Side-chain substitutions in a minibinder against a DUF1330 protein

The target was a bacterial DUF1330 domain-containing protein, and the sequence used may represent just one domain of it. Its binding site combined a largely helical stretch with the strand that followed.

Target sequence: MTLVVILTVRCEALDAFRAYERKAAAVMARYGGAIERTVVTAPDGAGLTLKEIHLVTFPDEQAFSAYRGDAELGEVAHLRGASVVHTEILRGEEGPDYHVAPV

Starting minibinder, 91 residues: GKVTFERFKVEKGDISIELDMYIGEDPVFVFFTDQNGIEFVLVVDTSDENLEEELKDLIEENKGLLSEEVIEFMYENLDKFVKIIEKVKKR

A model of the two together, with the target as the first chain:
């Protein structure tokens, strides 16, 4: 199972967000999950938020649901509350490889 | 301190909303919809007496991301969300 996770993050709380995500990544691993790739955008026009996009894998929906209920994730949930406005989660699959080798 | 986890779920047809509750010194409440997987976070001040207005404001701030069906279902269950959050706060 592959997720595209789009987090809208408060710029003033970026350090708290990244502390949360470091812990979240470690907790995910217990459920077979991983953050495979991350992308960060420039701040919005008002300079208030930015987006971080994560490509996340889990074995299945049950593993993702169980990860969210982990008590160690709960220990850092206040960092998420301080830093994340909302999250969009798109469920998908690994797509075609469009990579073209350099000539 | 220790943090515990509880989940409250409401369903109607194909729509489901989960309220994930991380219960400790600074409790955090996360709404998760299973249609397009939208999460939004409510942080409740322990002294705040106007939880219903906070929830309405949260829904309105996220209207651009939420379907009309999810918004309507959130409002239909507003009283249930308020009650479970208040019960958790009293622990």
């Amino acid at each position: 199972m592959t997720l595209v996770v789009i987090l809208t993050v408060r710029c003033e709380a970026l350090d708290a967000f990244r502390a949360y995500e470091r812990k979240a990544a470690a907790v995910m691993a217990r459920y077979g999950g991983a953050i495979e790739r991350t992308v960060v955008t420039a701040p919005d026009g008002a300079g208030l938020t930015l987006k971080e996009i994560h490509l996340v894998t889990f074995p299945d929906e049950q593993a993702f649901s169980a990860y969210r209920g982990d008590a160690e994730l709960g220990e850092v949930a206040h960092l998420r509350g301080a830093s994340v406005v909302h999250t969009e989660i798109l469920r998908g699959e690994e797509g075609p490889d469009y990579h073209v080798a350099p000539v | 301190g220790k943090v515990t986890f509880e989940r409250f779920k409401v369903e109607k047809g194909d729509i489901s909303i989960e309220l994930d509750m991380y219960i400790g010194e600074d409790p955090v409440f996360v709404f998760f919809t299973d249609q397009n997987g939208i999460e939004f976070v409510l942080v409740v001040d322990t002294s705040d007496e106007n939880l219903e207005e906070e929830l309405k404001d949260l829904i309105e701030e996220n209207k651009g991301l939420l379907s009309e069906e999810v918004i309507e279902f959130m409002y239909e269950n507003l009283d249930k969300f308020v009650k479970i959050i208040e019960k958790v706060k009293k622990r």

All structures and binding effects here were predicted by a model, and experiments might show something different.

The helical part of the site ran from target Ser65 to Ala82, and the strand from Val85 to Ile89. The starting binder covered the helical part mainly with side chains from its four strands, while its fourth strand and a later loop reached the target strand. Each variant was built on, and compared with, the best design so far, called the template. Substituted residues always belong to the binder.

1. The variant p.Tyr22Thr/p.Asp26Gln greatly underperformed the starting template in silico. Tyr22, on the second strand, had hydrogen-bonded to the backbone of target Arg68 and rested against Gly74 and Ala77, whereas the loop residue Asp26 only grazed target His78. The model could not place the variant reliably. Threonine probably lacked the reach of tyrosine, although the two substitutions were not separated.

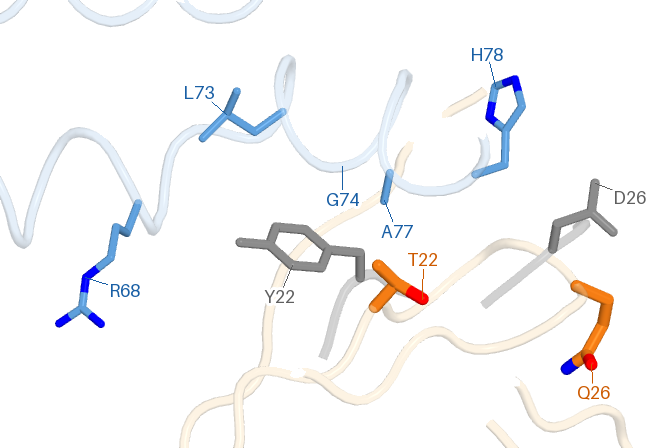
The p.Tyr22Thr/p.Asp26Gln substitutions, with old side chains in gray, new ones in orange, and target residues including Arg68, Gly74, Ala77 and His78 in blue. The close-ups each come from a single predicted structure, whose polar contacts are dashed; some don't hold up in repeat predictions, and the text doesn't count them.

2. The variant p.Ile38Lys/p.Leu65Phe outperformed the template in silico and replaced it. On the fourth strand, Lys38 lay against target Glu88, which isoleucine had hardly reached, and in the loop Phe65 kept leucine's contact with target His86. A positive side chain may suit the glutamate and an aromatic ring the histidine, but neither could be credited alone. Elsewhere, binder Phe29 gained contact with target His78 and Gly81, and binder Phe31 with target Arg80. Binder Val28, Phe32 and Glu39 lost their packing against target Ala77, Arg68 and Ile89, respectively.

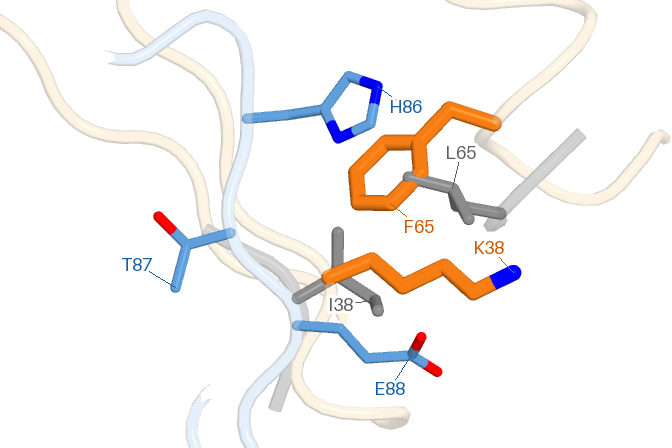
The p.Ile38Lys/p.Leu65Phe substitutions beside target His86, Thr87 and Glu88.

3. With p.Tyr22Asp/p.Gly37Leu, the design was far less likely to bind, by the model. In the template, Tyr22 met target Arg68, Gly74 and Ala77, and Gly37 on the fourth strand formed a main-chain hydrogen bond with target Ile89. No dependable complex emerged. Aspartate removed the ring, and leucine may have disturbed a backbone shape that glycine adopts easily.

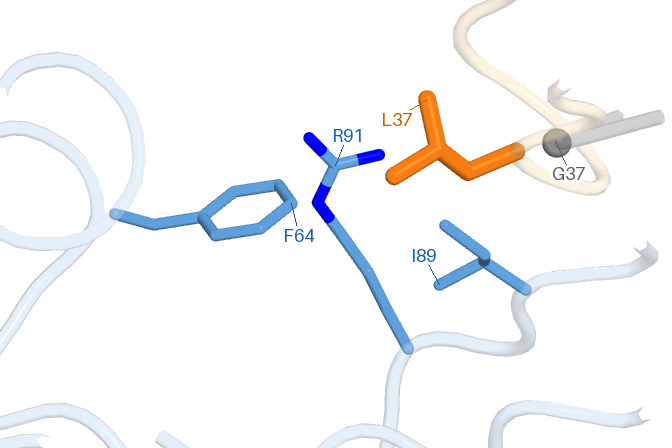
The p.Gly37Leu substitution with target Phe64, Ile89 and Arg91.

4. The pair p.Glu18Asp/p.Tyr22Leu underperformed by a wide margin in silico. Both positions lay on the second strand, and the variant's position on the target was uncertain. Glu18 had no stable target contact in this template, so suspicion fell on Leu22, which is hydrophobic but has no hydroxyl to offer the backbone of target Arg68.

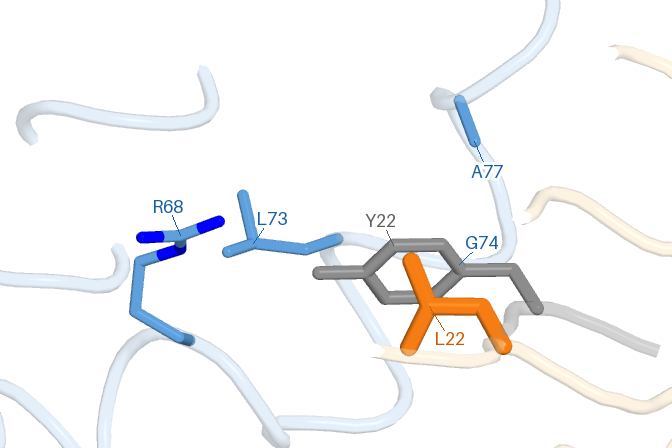
The p.Tyr22Leu substitution near target Arg68, Leu73, Gly74 and Ala77.

5. Introducing p.Asn62Ala/p.Lys87Glu made binding less likely, by the model. Asn62, in the first helix, had brushed target His86, and alanine kept no steady contact. Position 87, in the binder's second helix, had none before or after. Binder Phe29 also lost its contact with target Gly81. These small changes did not clearly explain the decline.

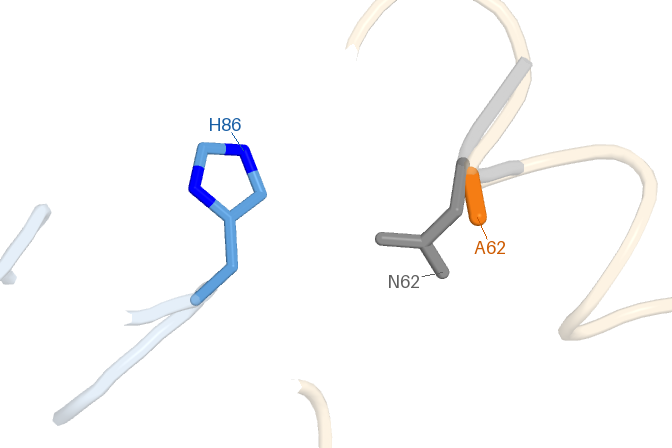
The p.Asn62Ala substitution and target His86.

6. In silico, p.Phe5Ile/p.Phe40Asn fell far short of the template. Phe5, on the first strand, had covered target Arg68 and Gly69, while Phe40, on the fourth, only skimmed target Val85 and His86. The model found no convincing bound arrangement. Losing the first ring may have cost interface packing, and a polar residue in place of the second may have unsettled the binder's own fold.

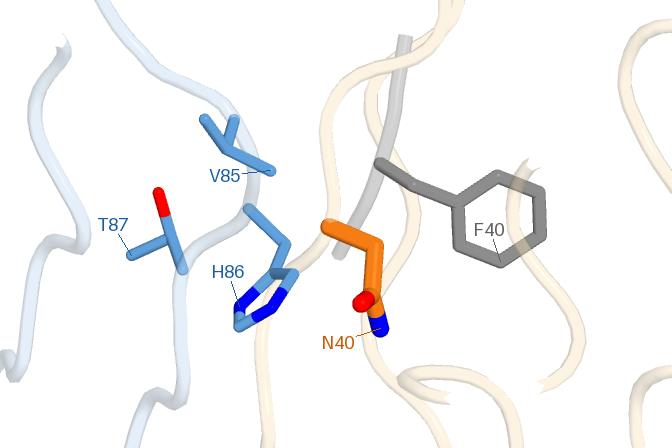
The p.Phe40Asn substitution, with the variant laid onto the template's pose, beside target Val85, His86 and Thr87.

7. The model rated p.Tyr22Ile/p.Phe65Trp much less likely to bind. With no trustworthy pose, only the old contacts could be interpreted. Isoleucine offered no side-chain hydrogen bond to the backbone of target Arg68, and tryptophan may have been too bulky where Phe65 had met target His86.

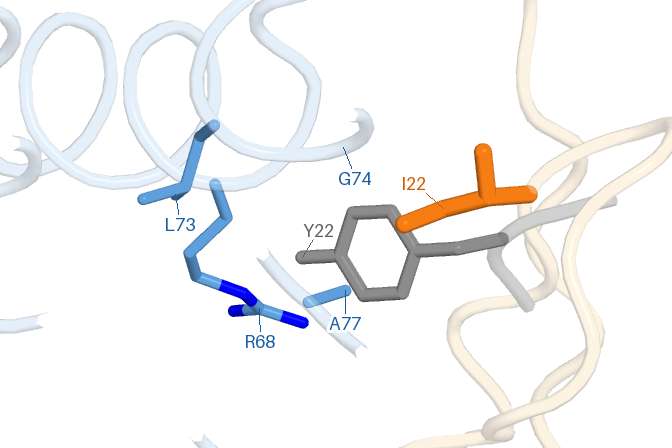
The p.Tyr22Ile substitution near target Arg68, Leu73, Gly74 and Ala77.

8. The combination p.Phe5Trp/p.Phe65Gly heavily underperformed in silico. It enlarged the ring that had lain over target Arg68 and Gly69 and removed the one beside target His86, and the binder could no longer be positioned with confidence. Crowding at the first site, lost packing at the second, or both could have been responsible.

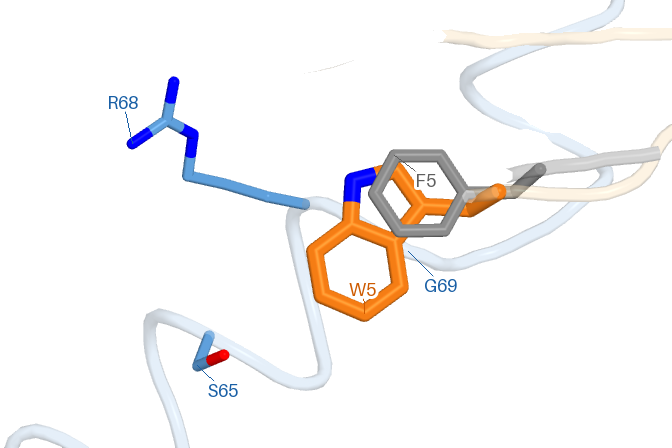
The p.Phe5Trp substitution with target Ser65, Arg68 and Gly69.

9. For p.Gly37Ile/p.Phe65Asn, binding was far less likely, by the model. Both original residues had engaged the target strand, Gly37 through its backbone bond to target Ile89 and Phe65 through packing against target His86. The new contacts could not be assigned reliably. A branched side chain may have hindered strand pairing, while asparagine offered little nonpolar surface.

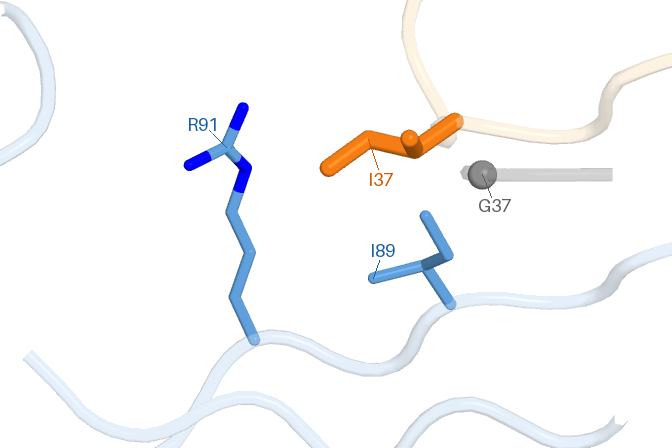
The p.Gly37Ile substitution beside target Ile89 and Arg91.

10. The variant p.Asn36Asp/p.Phe65Ile greatly underperformed in silico. Ile65 still sat against target His86, and the loop residue Asp36 kept a glancing contact with target Ile89 while losing asparagine's with target Leu90. The contacts did not account for so large a drop. Loss of the aromatic ring, or a new negative charge in the region of target Glu88, may have contributed.

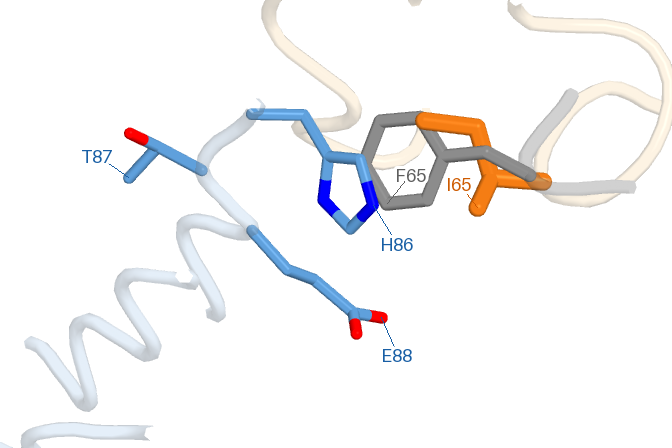
The p.Phe65Ile substitution with target His86, Thr87 and Glu88.

11. By the model, p.Phe5Trp/p.Tyr22Lys was much less likely to bind than the template. The two original rings had together covered target Arg68, Gly69, Gly74 and Ala77, and the variant gave no credible complex. Lysine would bring a flexible, positive side chain near target Arg68, and tryptophan might not fit the space phenylalanine had occupied.

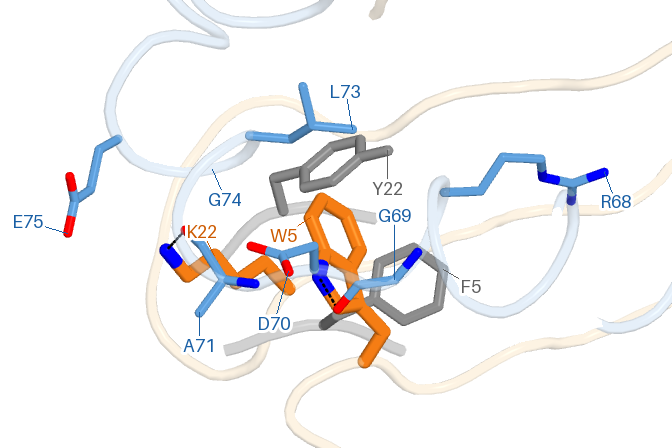
The p.Phe5Trp/p.Tyr22Lys substitutions with target residues including Arg68, Gly69, Leu73 and Gly74.

12. With p.Lys38Asn/p.Phe65Thr, the design underperformed severely in silico. Lys38 and Phe65 had lain against target Glu88 and His86, respectively, and the variant's binding mode was unresolved. The shorter replacements plausibly gave too little cover to this face of the target strand.

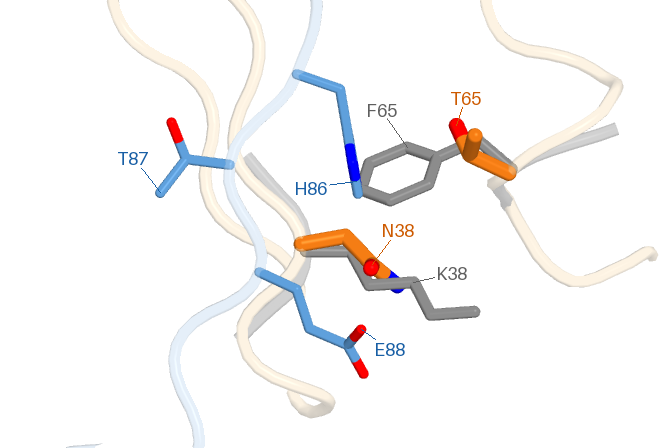
The p.Lys38Asn/p.Phe65Thr substitutions beside target His86, Thr87 and Glu88.

13. The pair p.Phe29Val/p.Val43Asn was more likely to bind, by the model, and became the template. On the third strand, Phe29 had touched target His78 and Gly81, whereas Val29 touched target Ala77 and His78. On the fourth, Val43 had lacked a steady contact in the template, but Asn43 hydrogen-bonded to the backbone of target His78 and rested on Gly81. Binder Val3, Pro27 and Val41 gained contacts with target Glu75, His78 and Gly81, respectively, though binder Arg7 lost its bond to the backbone of target Ser65. The smaller side chain and the new amide may together have let the sheet settle against the helix.

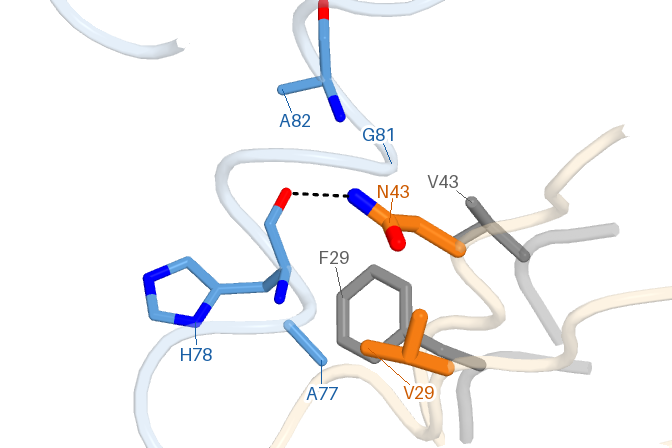
The p.Phe29Val/p.Val43Asn substitutions with target Ala77, His78, Gly81 and Ala82.

14. In silico, p.Glu25Leu/p.Asn62Lys outperformed the template, and both substitutions were carried forward. Lys62 hydrogen-bonded to the backbone of target Val85, where asparagine had only brushed Val85 and His86. Loop position 25 stayed in marginal contact with target Glu75, and binder Tyr22 added packing against target Arg68. Lysine's longer reach and the removal of a negative charge near target Glu75 were both plausible causes.

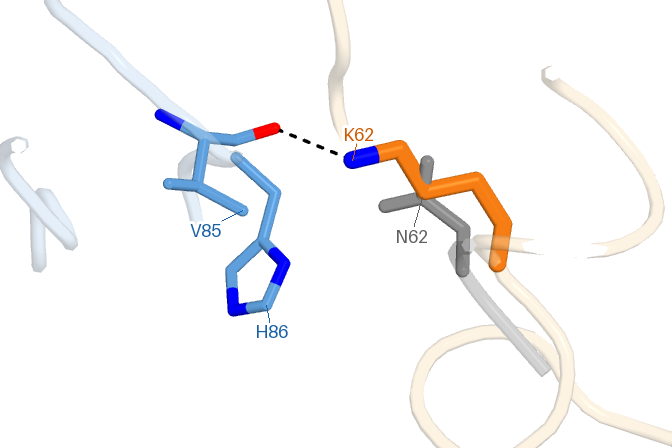
The p.Asn62Lys substitution beside target Val85 and His86.

15. The variant p.Phe5Leu/p.Phe65Val underperformed the new template in silico. Leu5 still met target Arg68 and Gly69, and Val65 still met target His86. Binder Lys38 gained a salt bridge with target Glu88, but binder Glu39 lost one with target Arg68, and binder Arg7 came close to that like-charged arginine. The aliphatic side chains reached the same partners as the rings, perhaps with a poorer fit.

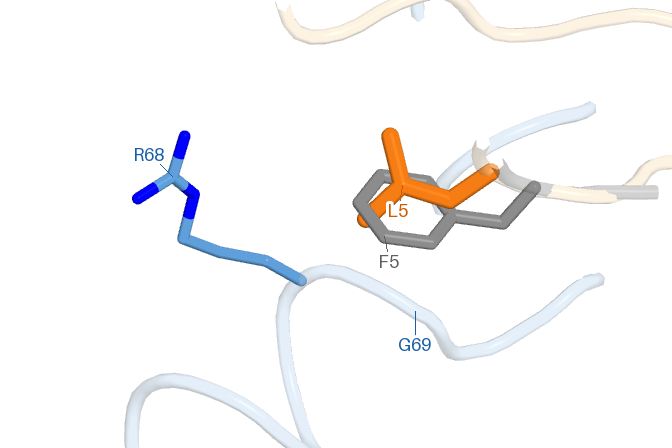
The p.Phe5Leu substitution with target Arg68 and Gly69.

16. Introducing p.Val29Trp/p.Lys38Gln left the design far less likely to bind, by the model. Trp29 contacted target His78, Gly81 and Ala82, giving up valine's contact with Ala77, while Gln38 stayed against target Glu88 without a complementary charge. Binder Arg7 regained its bond to the backbone of target Ser65, but binder Val3, Tyr22 and Pro27 lost packing against target Glu75, Arg68 and His78, respectively. The large indole may have shifted the sheet on the helix.

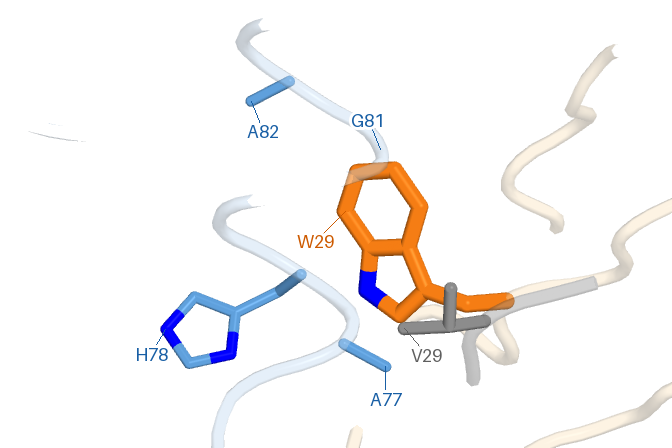
The p.Val29Trp substitution near target Ala77, His78, Gly81 and Ala82.

17. The combination p.Tyr22Asp/p.Asn36Trp underperformed by a large margin in silico. Asp22 still touched target Gly74 and Ala77, but a salt bridge with target Arg68 replaced tyrosine's packing and backbone hydrogen bond there. Trp36 only skimmed target Ile89 and Leu90, adding little to asparagine's light contact with Ile89. Binder Phe31 gained target Ala77, while binder Pro27 and Asn43 lost their hold on target His78. The new charge pair evidently did not offset the losses in this variant.

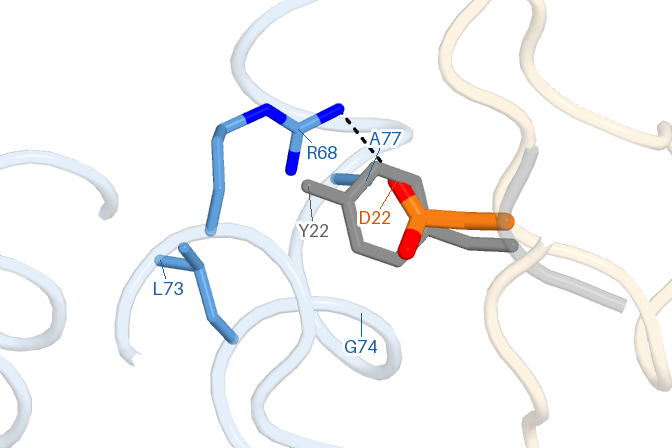
The p.Tyr22Asp substitution near target Arg68, Leu73, Gly74 and Ala77.

18. The model rated p.Val3Phe/p.Arg7Ser about as likely to bind as the template, which was retained. The loop residue Val3 had contacted target Gly74 and Glu75, whereas Phe3 spread over target Gly69, Asp70, Ala71 and Gly74. On the first strand, Ser7 lost arginine's hydrogen bond to target Ser65. Target Arg68 exchanged a salt bridge with binder Glu39 for one with binder Glu18. Gains and losses may have cancelled, or neither substitution may have mattered much.

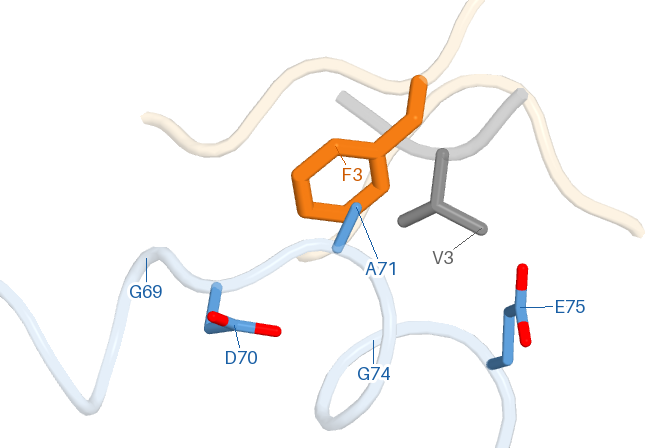
The p.Val3Phe substitution with target Gly69, Asp70, Ala71, Gly74 and Glu75.

The best design overall was variant 14, which carried p.Glu25Leu/p.Phe29Val/p.Ile38Lys/p.Val43Asn/p.Asn62Lys/p.Leu65Phe. It far outperformed the starting design in silico, and its interface was predicted with confidence.

Final sequence: GKVTFERFKVEKGDISIELDMYIGLDPVVVFFTDQNGKEFVLNVDTSDENLEEELKDLIEEKKGFLSEEVIEFMYENLDKFVKIIEKVKKR

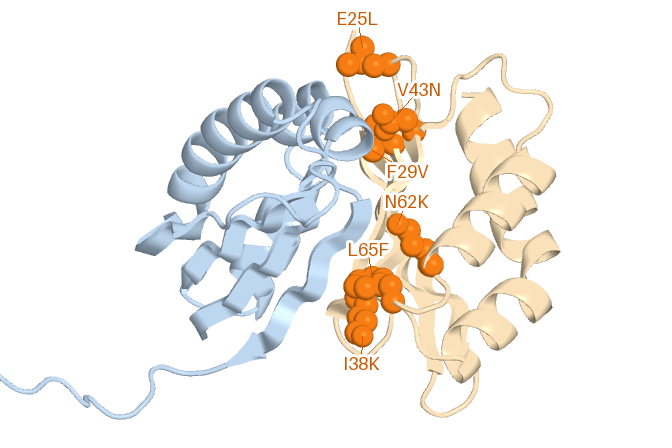
The whole final complex, with the target in pale blue, the binder in pale orange and side chains that differ from the start as orange spheres.

Because substitutions came in pairs, the preferences at single positions remained inferences. Over the helical part of the site, the predictions favored binder Phe5 on target Arg68 and Gly69, and binder Tyr22 covering target Gly74 and Ala77 while hydrogen-bonding to the Arg68 backbone. Around target His78 and Gly81, they favored a small hydrophobic residue at binder position 29 together with a hydrogen-bonding asparagine at 43. Acidic side chains completed this region, with binder Asp20 paired to target Arg68, and binder Glu39 to target Arg68 and Arg80.

Along the target strand, the favored design made main-chain hydrogen bonds from binder Gly37 and Glu39 to target Ile89 and Thr87. It placed long, positive lysines at binder positions 38 and 62, against target Glu88 and the Val85 backbone, and a phenyl ring at binder position 65 against target His86. The binder changes to avoid, by these predictions, were replacing Tyr22 with aliphatic, small polar or charged residues, exchanging Phe5 or Phe65 for smaller residues or tryptophan, and adding bulk at positions 29 or 37.